Student: The target is a Cro/CI family transcriptional regulator from unclassified Caudoviricetes.

Target: MQALANGGKRTALKVFRVSRNMTQDDIAGATGVSRSTYALIEEGARGGRAKFWEALQNAFDLPDGEMYGLMKCNKQ

Starting antibody Fv, with heavy (HC) and light (LC) chains each numbered sequentially: VH: EVQLVQSGAEVKKPGSSVKVSCKASGGSFSNNFINWVRQAPGQGLEWMGGILPAMGLTNYAQKFQGRVTITADESTSTAYMELSSLRSEDTAVYFCARLDNRRDSYLGIWGQGTMVTVSS VL: QSVLTQPPSASGTPGLRVTISCSGSSSIIGSLSINWYQHLPGTAPKLLIHSNNKRASGVPDRFSGSKSGTSASLAISGLQSEDEADYYCAAAEFSLPRTVFGGGTKLTVL

The predicted pose of the binder on its target:
């Protein structure tokens, strides 16, 4: 599972995080990436490697359908 | 800078309802989760629930499930918390709060608080 | 009953150091950050420490935070009379989309 960057923000990913009252540092810690790396993924400046998305899915026990929504960037 | 401004103090009778408002300014409203936290006299801070306005997504603490209703009006950037069937132990200061995204800090942006007194 | 446990009170002498503990289950204190608030009744809680050990803007460096295992600590060095307040630890939770506050610690300064 891997996502591509298109420069658009990942609003669904931000919504997922903030609705759980989690900081970017919280998600970064849960997925084994730096806060700065997570911030770039959330901003859509990076696609994120498969390892990141798999760690996110496993940490929160998310179904594949929800994961695909979180990986989407906003349309440009 | 994001600010949260709450409605004024209220005095209510047992069995009635109260609706507290929290108006956001200086930043995005709809895609940020607005939390409600209270403190009764002599008690600790207690998370009640919150809302994500863009989706109408609510989460409630189990203790308040069935008595609290949290809503939002995107056109006015205002969240509301309504607590029904009030009892004297609901006397408290009620706060709205959210994450401070700029500083990546936890609940760092707080309203000024709204005192609700429940007395007969 | 709080899932984050703090002592209900603590005391310290001006100029000295005091610590306030916060403990909980590995599902809260494990990989998620612990945050600390100073609270004076009638006012909004003030964020002191976020991300386990990072001071919030404007917070003096005599406040510090740490986390080890299932325990976290707030330390206040050079204790001052204005530090007399209630202190809360707080965190998100993996299993439930909520915020958890500790029960609070009332700090008395001499």
């Amino acid at each position: 599972m891997q996502a591509l960057a298109n420069g658009g923000k990942r609003t669904a990913l931000k919504v997922f995080r903030v609705s759980r009252n989690m900081t970017q540092d919280d998600i970064a810690g849960a997925t084994g990436v730096s806060r700065s790396t997570y911030a770039l993924i959330e901003e859509g400046a990076r696609g994120g490697r498969a390892k990141f998305w798999e760690a996110l899915q496993n940490a929160f026990d998310l179904p594949d359908g929800e994961m695909y929504g979180l990986m989407k960037c906003n349309k440009q | 800078e994001v600010q949260l401004v709450q409605s004024g103090a209220e005095v209510k009778k047992p069995g009635s309802s109260v609706k507290v408002s929290c108006k956001a300014s200086g930043g995005s409203f709809s895609n940020n989760f607005i939390n409600w936290v209270r403190q009764a006299p002599g008690q600790g801070l207690e998370w009640m629930g919150g809302i994500l306005p863009a989706m109408g997504l609510t989460n409630y603490a189990q203790k308040f499930q069935g008595r609290v209703t949290i809503t939002a009006d995107e056109s006015t950037s205002t969240a509301y918390m309504e607590l029904s069937s009030l009892r004297s132990e609901d006397t408290a200061v009620y706060f709205c709060a959210r994450l401070d995204n700029r500083r990546d800090s936890y609940l760092g942006i707080w309203g000024q608080g709204t005192m609700v007194t429940v007395s007969s | 009953q709080s899932v984050l446990t703090q002592p209900p009170s603590a005391s310290g002498t001006p100029g000295l150091r005091v610590t306030i503990s916060c403990s909980g289950s590995s599902s809260i204190i494990g990989s998620l950050s612990i945050n600390w608030y100073q609270h004076l009744p009638g006012t909004a809680p003030k964020l002191l420490i976020h991300s386990n050990n990072k001071r919030a803007s404007g917070v003096p460096d005599r406040f510090s935070g740490s986390k080890s295992g299932t325990s976290a600590s707030l330390a206040i060095s050079g204790l001052q009379s204005e530090d007399e307040a209630d202190y809360y630890c707080a965190a998100a939770e993996f299993s439930l989309p909520r915020t958890v506050f500790g029960g609070g610690t009332k700090l008395t300064v001499l």

Tutor: All structures and binding outcomes here are computed predictions, not measurements.

Student: Should HC Y106H + LC L32M + LC F94P + LC T99R go into affinity maturation?

Tutor: No; predicted binding weakens. LC R99 gains a salt bridge to target D26, but HC 106 loses target N21, LC 32 trades target M22 for A30, and LC 94 loses A30. The lost packing may outweigh the new charge pair.

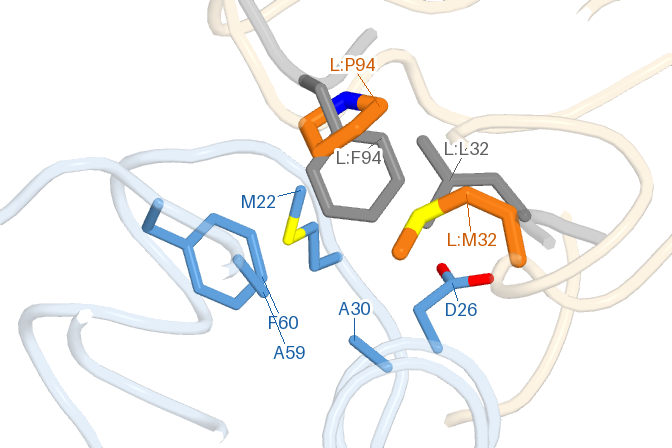
LC F94P + LC L32M near target M22, D26, A30 and F60, with old side chains gray, new ones orange and target residues blue. Throughout, dashed lines are the polar contacts of just the one model drawn; some don't hold up in repeat predictions, and the text doesn't count them.

Student: Give a verdict on HC N35L: tighter, looser or the same?

Tutor: Much looser, as modelled. HC N35 hydrogen-bonds to target N21, which leucine's side chain cannot do, and no reliable pose remains. That suggests N21 needs a polar partner here.

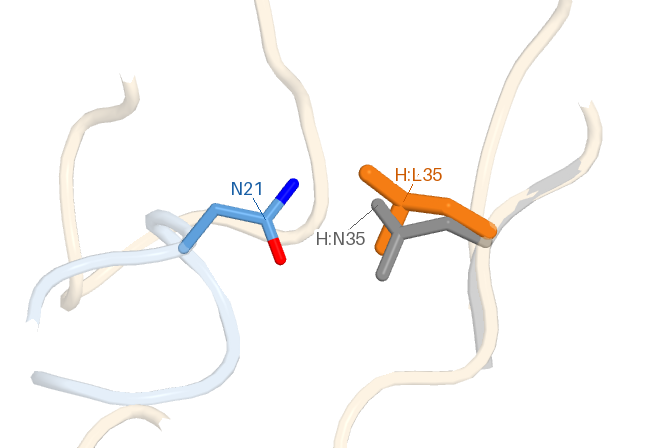
HC N35L overlaid on the reference pose beside target N21.

Student: Is HC L99H + LC F94L harmful or helpful?

Tutor: Very harmful, the prediction says. In the reference, HC L99 rests against target V18 and N21, and LC F94 against target A30 and F60. The variant cannot be placed confidently, and either substitution could be responsible.

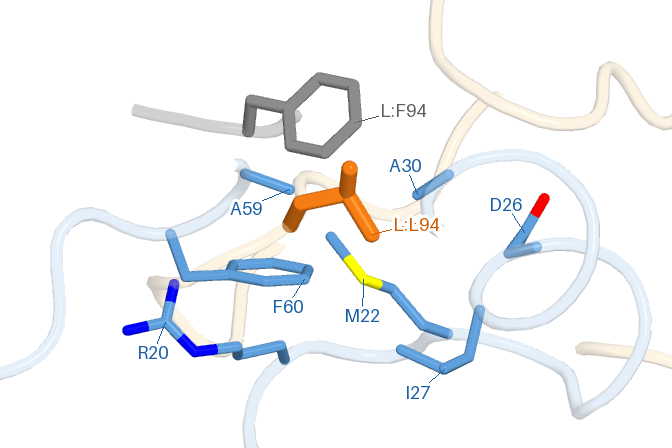
LC F94L overlaid on the reference pose near target A30, A59 and F60.

Student: Keep or cut HC F33I + HC R102K + LC L32G + LC P97Q?

Tutor: Cut; computed binding falls sharply, with no dependable pose. HC R102 has no steady contact to lose, but HC F33 meets target V18 and S19, LC L32 target M22 and D26, and LC P97 target R20. Disturbing three packing sites together may be too much.

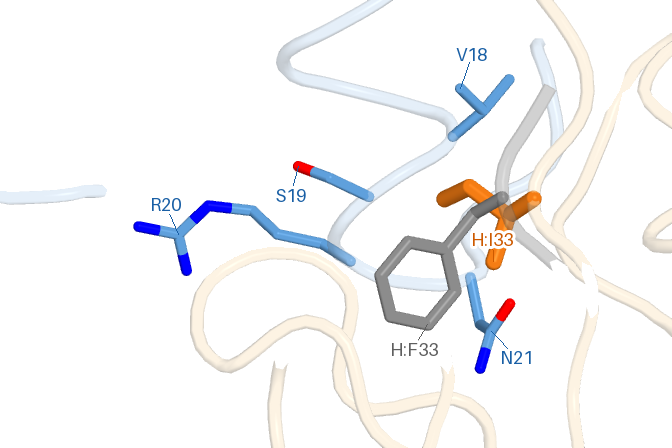
HC F33I overlaid on the reference pose near target V18, S19 and N21.

Student: Does HC L107I make the association less stable?

Tutor: No, it is predicted to become more stable, and this design becomes the reference. Leucine only grazes target N21, whereas isoleucine packs against it, perhaps because it branches nearer the backbone. HC F33 also reaches N21, and hydrogen bonds form from HC S105 to target R17 and from the LC F94 backbone to target R20. HC D104 and HC Y106 give up some contacts.

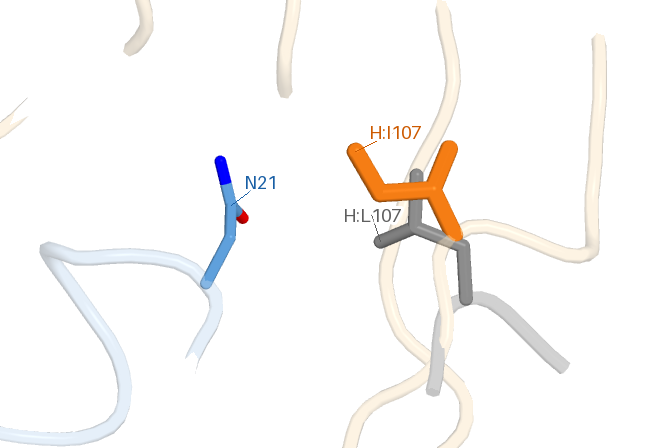
HC L107I beside target N21.

Student: What does LC F94Y + LC P97Y do to binding?

Tutor: It greatly weakens predicted binding, leaving the pose uncertain. LC F94 lies against target A30, A59 and F60, and LC P97 against target R20. A hydroxyl may suit that nonpolar patch poorly, or replacing proline may reshape the loop.

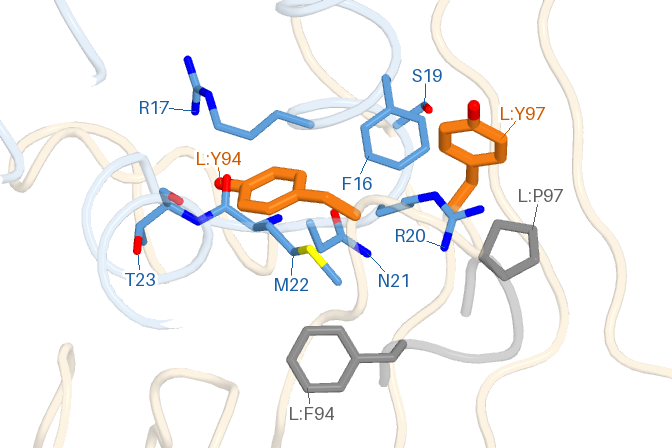
LC F94Y + LC P97Y overlaid on the reference pose near target R20, N21 and M22.

Student: Should HC N101M + LC S31W + LC L32F + LC F94Y go forward?

Tutor: No; expected binding is far poorer, and no convincing pose emerges. HC N101 and LC S31 have little contact in the reference, while LC L32 and LC F94 already fit against the target. Larger aromatics might crowd the light chain's side of the interface.

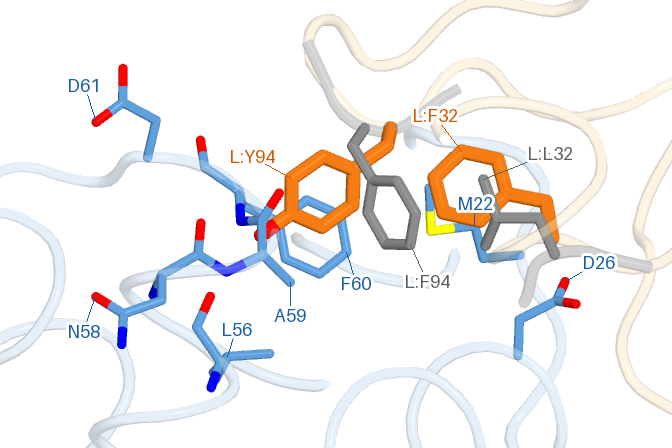
LC F94Y + LC L32F overlaid on the reference pose near target M22, D26, A59 and F60.

Student: Tighter, looser or the same with HC F33I + HC D104F + LC S31Y + LC L32A?

Tutor: Far looser in the model, and the pose changes. HC 104 loses its salt bridge to target R35 and its hydrogen bond to the target Q24 backbone; a phenyl ring can make neither. HC I33 retains only target S19, LC A32 leaves target M22 and D26, and LC Y31 lands on target G65 and E66.

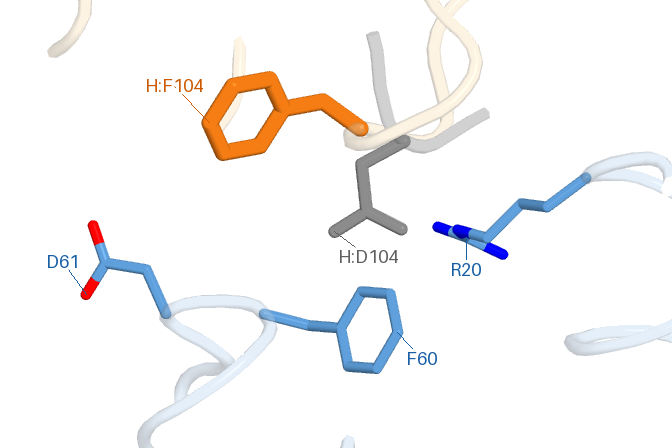
HC D104F near target R20, F60 and D61, with the reference binder overlaid on the new pose.

Student: Does HC N31D + HC F33N + HC Y106F + LC L96T harm or help?

Tutor: It helps predicted binding and becomes the reference. HC N33 keeps phenylalanine's packing against target V18 and S19 while adding hydrogen bonds to N21 and the S19 backbone. HC L57 also gains contact with S19. The other three new residues merely brush the target, so the amide is a plausible cause, though it is not tested alone.

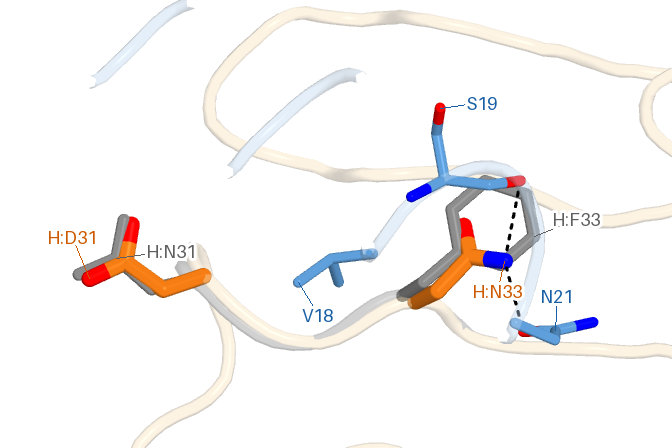
HC F33N + HC N31D beside target V18, S19 and N21.

Student: Your call on HC L52K: keep, cut or indifferent?

Tutor: Cut; modelled binding is much worse. Leucine makes a hydrophobic contact with target V15, and lysine gives no trustworthy pose. Burying a charge against valine is probably costly.

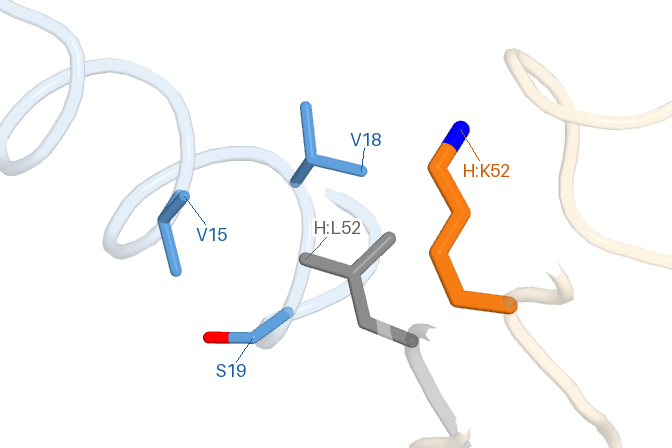
HC L52K near target V15, V18 and S19.

Student: Does HC N35L + HC L99I change the association's stability?

Tutor: Yes, it is predicted to be far less stable, without a settled pose. Both original residues contact target N21. HC N35L is already damaging alone in the starting design, so this says little about isoleucine at HC 99.

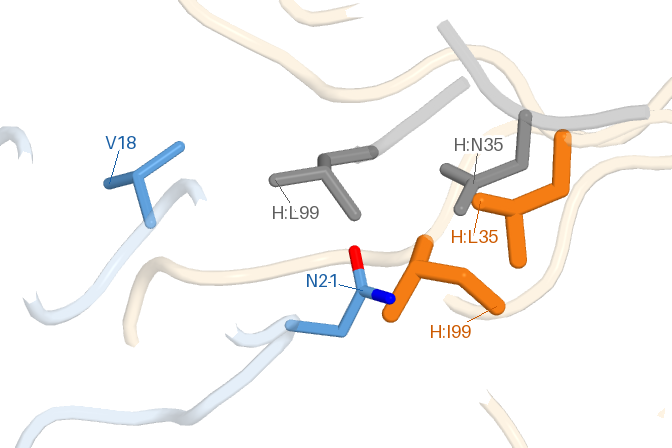
HC L99I + HC N35L near target V18 and N21.

Student: How does LC F94G affect binding?

Tutor: It weakens computed binding. Glycine loses the packing against target A30, A59 and F60 and the backbone hydrogen bond to target R20, although LC I28 picks up A59. This single substitution supports a role for the ring, though added loop flexibility may also matter.

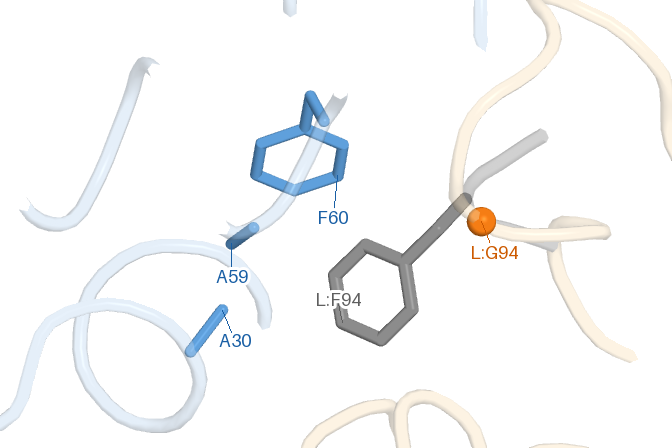
LC F94G near target A30, A59 and F60.

Student: Does HC M55I + LC S33M belong in affinity maturation?

Tutor: No; it is expected to undermine binding severely, and its placement is unreliable. HC M55 touches target V15, while LC S33 hydrogen-bonds to target D26 through both backbone and side chain. Losing the hydroxyl could explain this, but so could a poorer fit at V15.

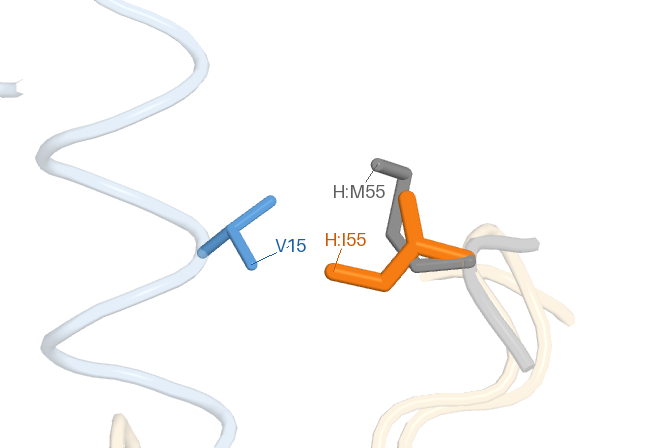
HC M55I overlaid on the reference pose beside target V15.

Student: What is the verdict on HC N33I + LC P97L?

Tutor: Much looser predicted binding, with no clear pose. Isoleucine cannot reproduce the hydrogen bonds from HC N33 to target S19 and N21, and leucine removes proline's backbone constraint beside target R20. Either may contribute.

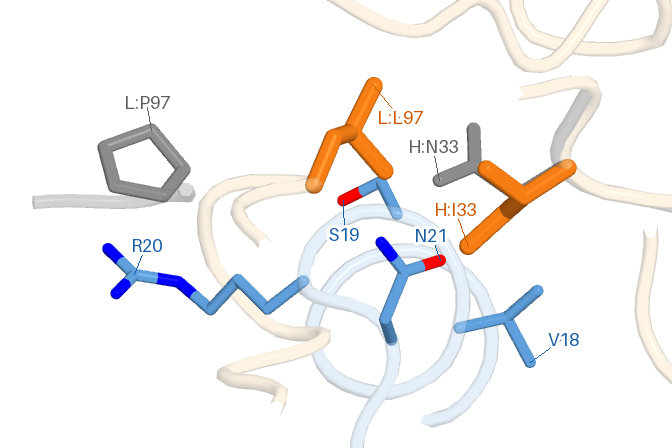
HC N33I + LC P97L overlaid on the reference pose near target S19, R20 and N21.

Student: Is HC N33W + LC F94I helpful or harmful?

Tutor: Very harmful, as computed. HC W33 still contacts target V18 and S19 but loses asparagine's hydrogen bonds. LC I94 keeps target R20 and F60 but misses A30 and A59. The bond from HC S105 to target R17 also disappears. Hydrophobic bulk alone seems insufficient here.

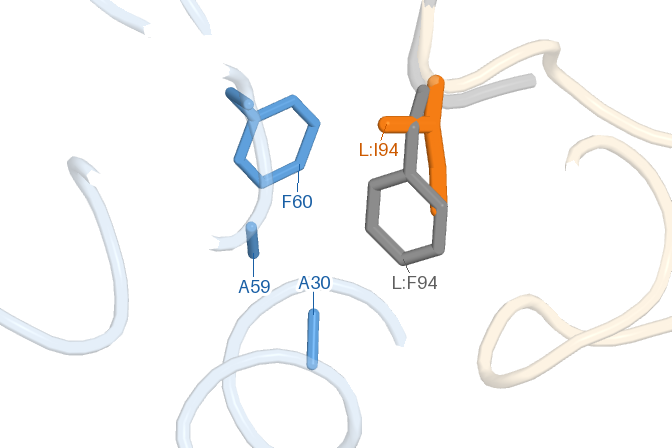
LC F94I near target A30, A59 and F60.

Student: Would you keep or cut LC A92P + LC P97L?

Tutor: Cut; predicted binding drops steeply. The positions still touch target M22 and R20 respectively, so their own contacts do not explain it. Elsewhere, LC F94 loses its backbone bond to R20, and HC L57 and HC N59 lose contacts with target S19, possibly reflecting a distorted light-chain loop.

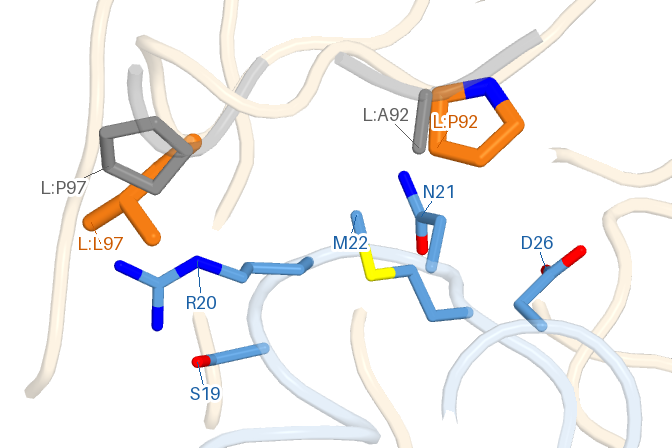
LC A92P + LC P97L near target S19, R20 and M22.

Student: Does HC L52I + HC L99T make the association less stable?

Tutor: No, the modelled association is more stable, and this becomes the reference. HC I52 extends its packing from target V15 to V18 and S19. HC T99 keeps the contact with target N21 and adds a hydrogen bond. HC N101 now engages target K14 and V18, and HC N33 bonds to the V18 backbone, though several other S19 contacts go. Both substitutions look chemically well matched, and their contributions cannot be separated.

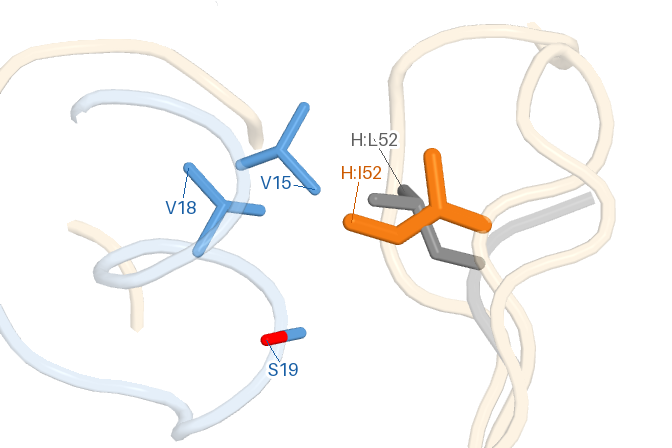
HC L52I beside target V15, V18 and S19.

Student: Which design is best overall?

Tutor: This last one, predicted to bind far better than the start. It carries HC N31D + HC F33N + HC L52I + HC L99T + HC Y106F + HC L107I + LC L96T.

Final sequence: VH: EVQLVQSGAEVKKPGSSVKVSCKASGGSFSDNNINWVRQAPGQGLEWMGGIIPAMGLTNYAQKFQGRVTITADESTSTAYMELSSLRSEDTAVYFCARTDNRRDSFIGIWGQGTMVTVSS VL: QSVLTQPPSASGTPGLRVTISCSGSSSIIGSLSINWYQHLPGTAPKLLIHSNNKRASGVPDRFSGSKSGTSASLAISGLQSEDEADYYCAAAEFSTPRTVFGGGTKLTVL

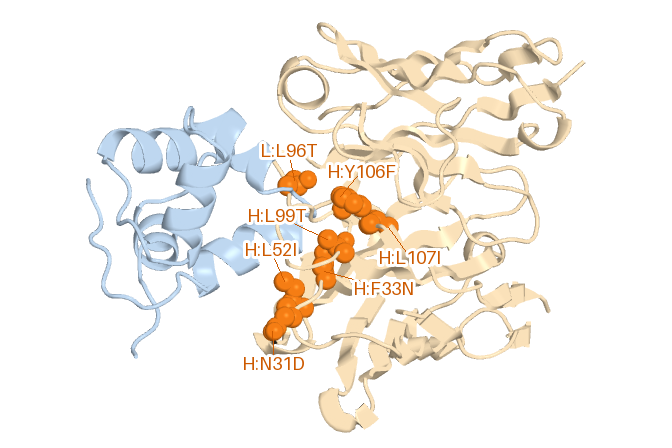
The final complex, with the target pale blue, the binder pale orange and substituted side chains as orange spheres.

Student: What does this target want from a binder?

Tutor: The predictions favor compact hydrogen-bonding side chains around target N21, namely HC N33, HC N35, HC T99 and LC T99, with isoleucine nearby at HC 107. They favor nonpolar packing on either side: HC I52 and HC M55 on target V15, LC L32 and LC A92 on target M22, and LC F94 on target A30, A59 and F60. The best design also retains LC S33 bonding to target D26 and LC P97 against target R20, though both are only ever replaced alongside other residues.

The clearest things to avoid are leucine at HC 35, lysine at HC 52 and stripping the ring from LC 94. Combinations that add bulky aromatics to the light-chain loops are also predicted to bind poorly.